The binder covers a patch of strands and loops rich in arginine, with prolines and valines offering small nonpolar surfaces among the charges. This patch belongs to the target, UPF0235 protein EGM51_01790 from the PVC group.

Target sequence: MPWFEDRGDHLVLNVRVVPRASRDEIAGRMGDALKVRIQAPPVDGKANAYLIKFLSKHWKIPKNSIEILSGETGRNKRLRLSNPTEKIRKELLSFGDE

The starting design is a helical minibinder of 85 residues: SEAEKRKEKLIKMVVGAFRQFAKDIQKMKGVKVPKEVIDRMVRRLREKGRKVNPELSENEILDLLDDIAAPYQMELEAEVKRLQQ

Computed backbone of the complex, before any changes:
């Protein structure tokens, strides 16, 4: 399955979250998902809010452009990114060739 | 060497984060994992961490150390789930 799908006005993205990491970072592709490290504790609500805030700041898009479609309580999450920029598309494609 | 001392400091940071993860999940799930089990995971994490090339940049070392720690987080989650049953 593709780890992200570009549907024009939005992207659907698989993310694997690693809590209590040494730093917040997008750590590249891990199989069928983008690996995202966050410093937040593994508490579902706190981890989800922290993840959205981190990605919002990293990609410079509004928090409400990022929606968790599935995986609210797990490490593996499926996200919708509304109105993605070309910069975001280019970044995601750069991980696909590795 | 200074590179080895720097690596050891980074290993301590990642071990500390792992121990905090263990506290978080035990509290969240209302179970206690025997200290011996956690200490064994920490020992193995340190052993693998010491094999990391100390001449890499700090960020590269942290990236590798976080990769080493993640499977132990998953093992601990599995142990916590077993103890809930």

Binder helix 1 lies against the target loops carrying P19, R20, P42 and V43, while helix 3 runs past target S22, R23, R37, K35, R16 and R75. All structures and effects here are computed predictions, not measurements. Each variant is made from the baseline, the best design so far, and compared with it.

Q: What does N59D, in binder helix 3, do to the starting design?

A: It gives a predicted loss. N59 rests against target R23 and hydrogen bonds with it. D59 keeps the packing and a backbone hydrogen bond, but trades the other hydrogen bonding for a salt bridge. Aspartate seems a natural partner for arginine, so the contacts do not explain the loss.

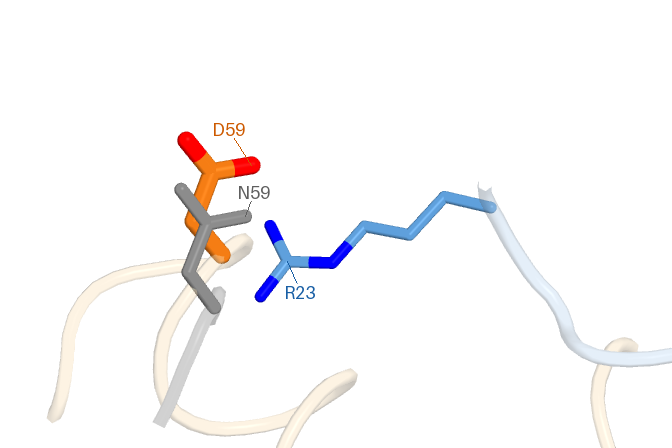
N59D beside target R23, with the old side chain in gray, the new one in orange and the target in blue. The close-ups each come from a single predicted structure, whose polar contacts are dashed; a bond that most other predictions lack is treated as absent in the text.

Q: How does F21R/D24W, in helix 1, fare?

A: The predicted effect is strongly negative. Binder F21 nestles against target P19, R20 and P42, while D24 forms a salt bridge with R20 and touches P42. The variant cannot be placed reliably on the target. It probably suffers from losing a ring and an acid while adding positive charge near R20, though the two mutations are not separated here.

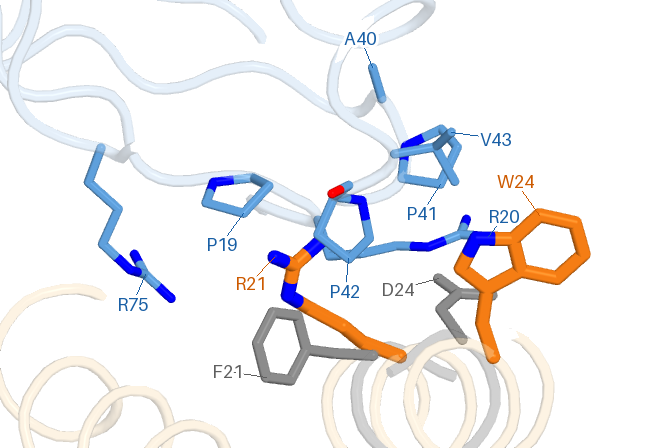
F21R/D24W laid onto the baseline pose, near target P19, R20 and P42.

Q: What happens with D63E/D66V in helix 3?

A: A large predicted loss follows, and the binding position becomes uncertain. Binder D63 forms a salt bridge with target R37. D66 fits against target A21, S22 and R37, hydrogen bonding to both the backbone and side chain of S22. Valine cannot make those bonds, and glutamate carries its charge farther out, so either mutation could be responsible.

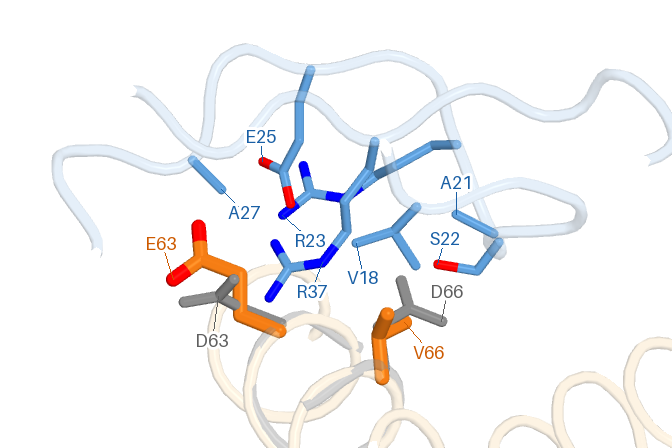
D63E/D66V overlaid on the baseline pose, with target A21, S22, E25 and R37.

Q: And M74E/E77Q, farther along the same helix?

A: This is also a large predicted loss. Binder M74 leans on target R16, and E77 pairs with target R75. Glutamate at 74 could in principle attract R16, but no dependable arrangement emerges to show it. The cause may be the lost methionine packing, the neutralized salt bridge, or both.

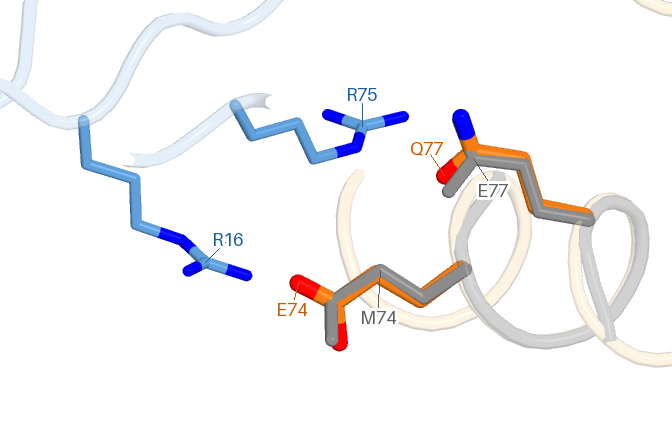
M74E/E77Q set on the baseline pose beside target R16 and R75.

Q: What comes of turning an acid in each of helices 1 and 3 into an amide, with D24Q/D63N?

A: The predicted effect is sharply negative. In the baseline, these aspartates form salt bridges with target R20 and R37, respectively. Amides can still hydrogen bond, yet the variant has no trustworthy placement, which suggests that charge matters at one or both positions.

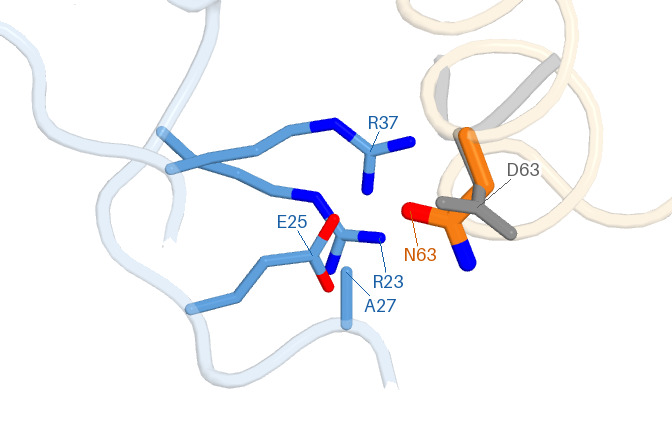
D63N from this variant, laid onto the baseline pose near target R23, E25 and R37.

Q: What is the effect of F21L alone, in helix 1?

A: It brings a large predicted loss. Leucine remains hydrophobic, but the fit against target P19, R20 and P42 is no longer modelled with confidence. Flat aromatic rings stack well on prolines, and a smaller, branched side chain probably cannot cover the same surface.

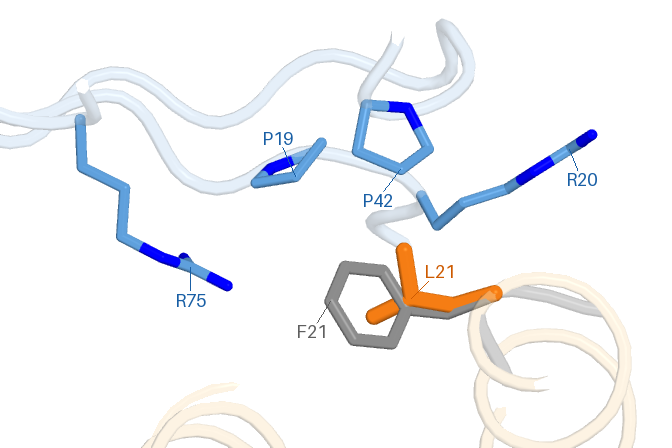
F21L superimposed on the baseline pose, among target P19, R20 and P42.

Q: How does D63Y/D67S, in helix 3, compare with the baseline?

A: The predicted loss is large. Binder D63 pairs with target R37, and D67 with both K35 and R37. The variant removes both acids, and its own contacts are uncertain. Leaving these basic strand residues without their partners is a plausible cause, though the share of each mutation is unknown.

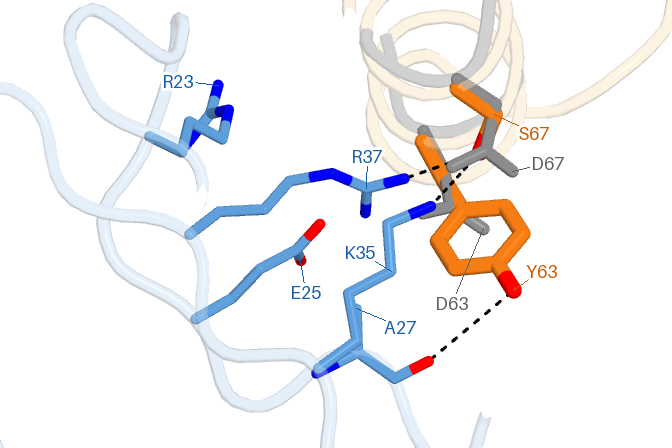
D63Y/D67S with target R23, E25, K35 and R37.

Q: Where does Q73I, also in helix 3, lead?

A: It leads to a large predicted loss. Binder Q73 hydrogen bonds to the backbone of target P19 and to R75, linking two loops. The isoleucine side chain has no polar group for either bond, which may be why the variant finds no convincing fit.

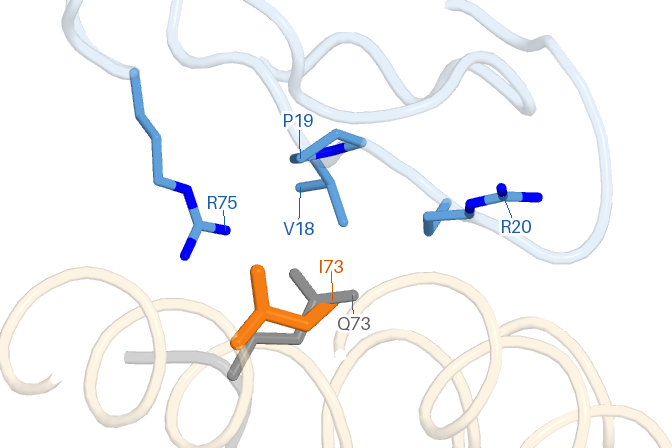
Q73I near target V18, P19, R20 and R75.

Q: What about D63L by itself, in helix 3?

A: Its predicted effect is strongly negative, with no reliable binding position. Binder D63 sits close to the like charge of target E25, so a neutral residue might relieve some repulsion. Leucine also gives up the salt bridge to target R37, however, and that attraction appears to count for more.

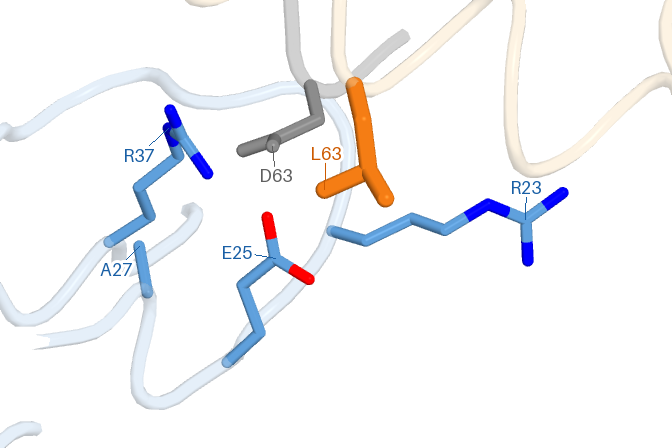
D63L alongside target R23, E25 and R37.

Q: What does the helix 3 pair N59D/Q73M produce?

A: It produces a large predicted loss. The baseline's bonds from N59 to target R23, and from Q73 to target P19 and R75, give way to an uncertain interface. N59D alone costs less, so Q73M seems to add the further damage. Methionine has roughly the reach of glutamine but lacks its hydrogen-bonding amide.

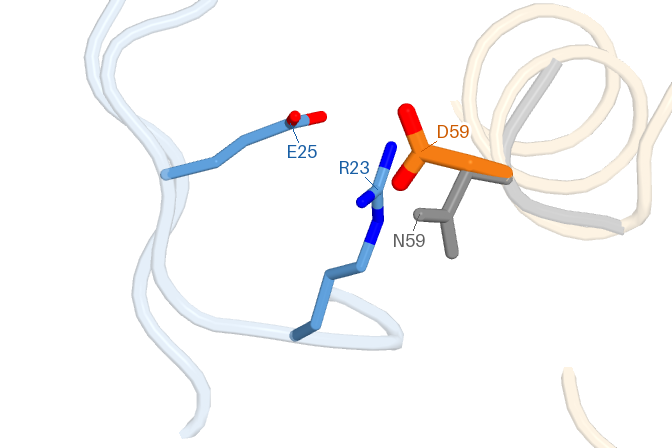
N59D from this variant, placed on the baseline pose with target R23 and E25.

Q: How does A17N/N59D, spanning helices 1 and 3, turn out?

A: The result is a predicted gain, and both mutations enter the baseline. Binder A17 only grazes target R20, whereas N17 lightly brushes R20, A21 and S22. D59 stays against target R23, with a salt bridge replacing the hydrogen bonds. Since N59D alone is unfavorable, A17N makes the difference in this pairing. Asparagine may complement the loop better, but such faint contacts explain little.

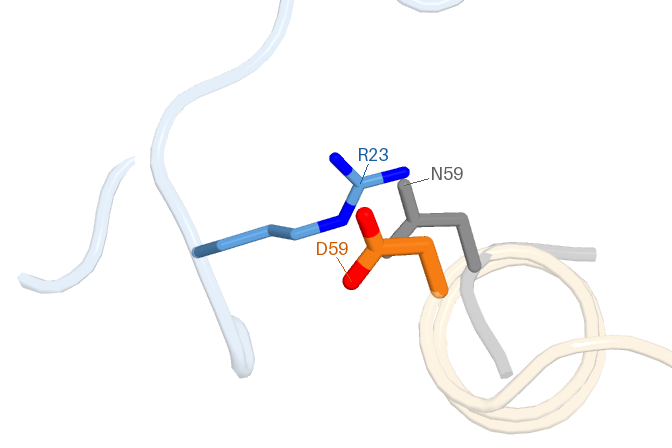
N59D from this variant, next to target R23.

Q: What does F21W do in helix 1?

A: It causes a large predicted loss. Tryptophan is aromatic, yet the packing of binder F21 on target P19, R20 and P42 is not reliably reproduced. With leucine also unfavorable, the site seems to select for the size and shape of phenylalanine.

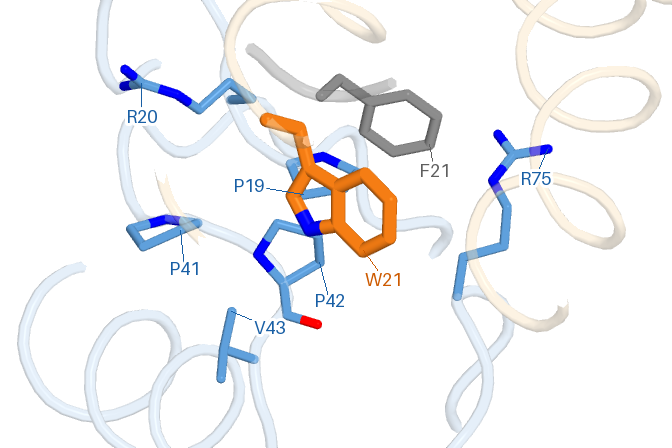
F21W among target P19, R20, P41 and P42.

Q: How does the design respond to Q73D in helix 3?

A: The predicted effect is heavily negative, and the binder's placement is in doubt. An acid might suit target R75, but aspartate is shorter than glutamine and cannot donate a hydrogen bond to the backbone of target P19. Together with isoleucine and methionine, it suggests that this position needs both reach and an amide.

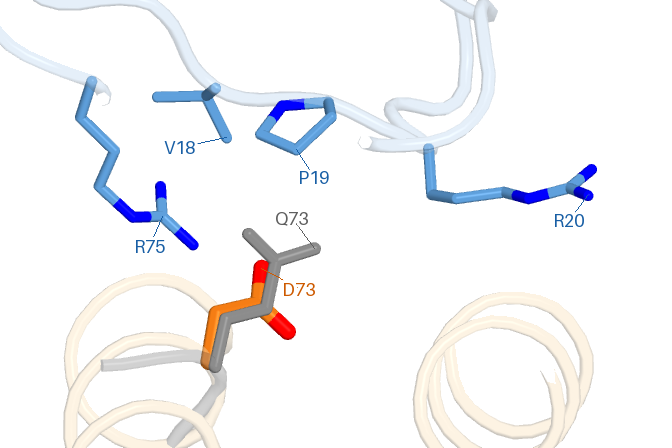
Q73D laid onto the baseline pose, near target P19 and R75.

Q: What happens when D24W, in helix 1, is made on its own?

A: There is a large predicted loss, even with binder F21 intact. The salt bridge from D24 to target R20 is removed, and no credible packing of tryptophan on target P42 takes its place. Every variant that changes D24 loses its charge, a likely common cause, although bulk may contribute here.

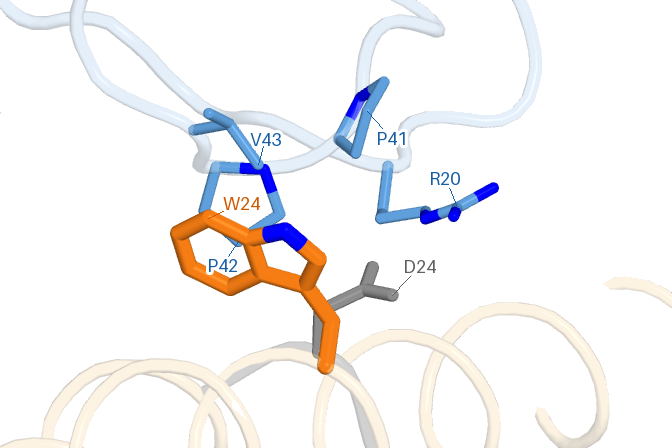
D24W overlaid on the baseline pose, with target R20, P41, P42 and V43.

Q: What follows from N17D/L62Y, in helices 1 and 3?

A: The pair gives a large predicted loss. Binder N17 skims the target loop from R20 to S22, and L62 rests on S22, while the variant's contacts cannot be assigned. Tyrosine may crowd the loop, or aspartate may put a charge where it is poorly accommodated. Neither is tested alone.

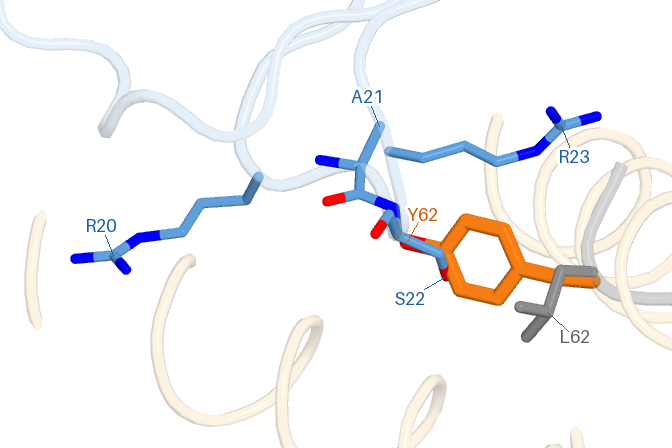
L62Y from this variant, set on the baseline pose by target R20, A21, S22 and R23.

Q: What is the effect of A70E in helix 3?

A: The predicted effect is positive, and A70E joins the baseline. Binder A70 hardly reaches target V18. The longer glutamate lies against V18 and forms salt bridges with target R16 and K35. It probably suits this strand surface in two ways, with its nonpolar stem covering the valine and its charged tip meeting the basic residues.

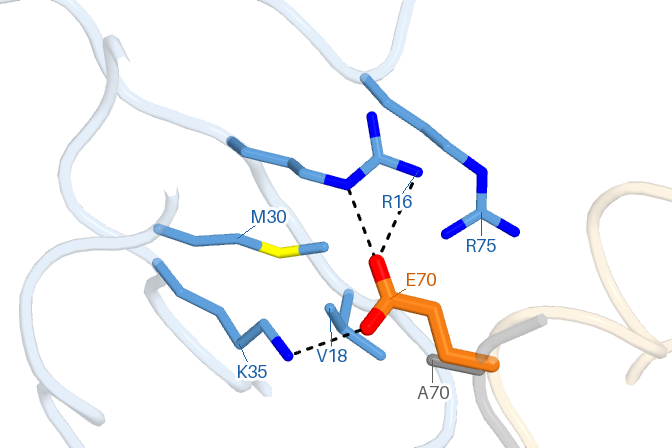
A70E with target R16, V18 and K35.

Q: How does D66W, a turn earlier in helix 3, fare?

A: It shows a large predicted loss and no well-defined fit. Binder D66 tucks against target A21, S22 and R37 while hydrogen bonding to S22. Tryptophan is much bulkier and, like the valine tried earlier, cannot accept those bonds, so a small polar side chain appears important here.

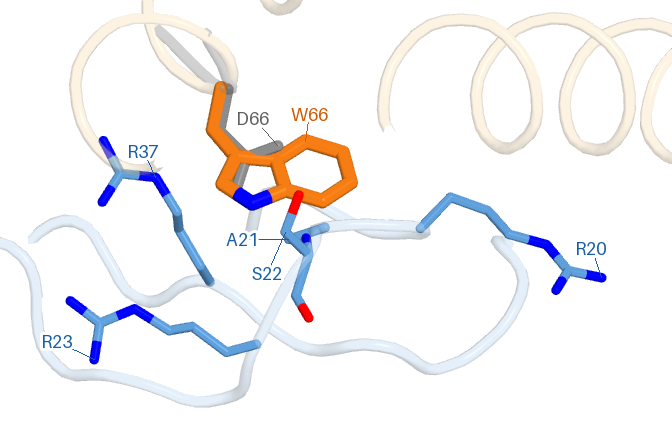
D66W superimposed on the baseline pose, beside target A21, S22 and R37.

The best design overall is A17N/N59D/A70E, a large predicted gain over the start, with a confidently modelled interface.

Final sequence: SEAEKRKEKLIKMVVGNFRQFAKDIQKMKGVKVPKEVIDRMVRRLREKGRKVNPELSEDEILDLLDDIAEPYQMELEAEVKRLQQ

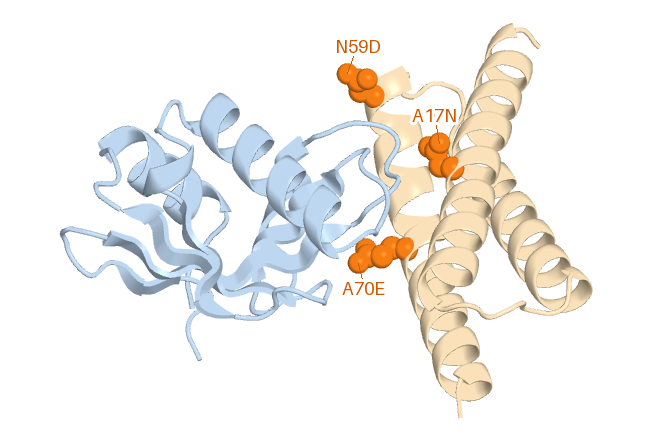
The whole final complex, with the target in pale blue, the binder in pale orange and the side chains that differ from the start as orange spheres.

Against this target, the predictions favor a binder that meets the basic surface with well-placed acids. Binder D24 pairs with target R20, D63 with R23 and R37, D67 with K35 and R37, E70 with R16 and K35, and E77 with R75. Single mutations support the acids at 24, 63 and 70, whereas 67 and 77 are changed only in pairs. An added salt bridge is no guarantee, since binder D59 meets target R23 but is favored only alongside the neutral N17.

The loops call for a closer match of shape and hydrogen bonding. The predictions prefer phenylalanine at binder position 21 against target P19, R20 and P42, flanked by nonpolar binder I25 and M28. They also favor a compact aspartate at 66 for target S22, and glutamine at 73 to link target P19 and R75. They argue against removing the paired acids, resizing the ring at 21, putting bulky hydrophobic groups at 24, 63 or 66, and replacing the amide at 73 with a nonpolar side chain or a short acid.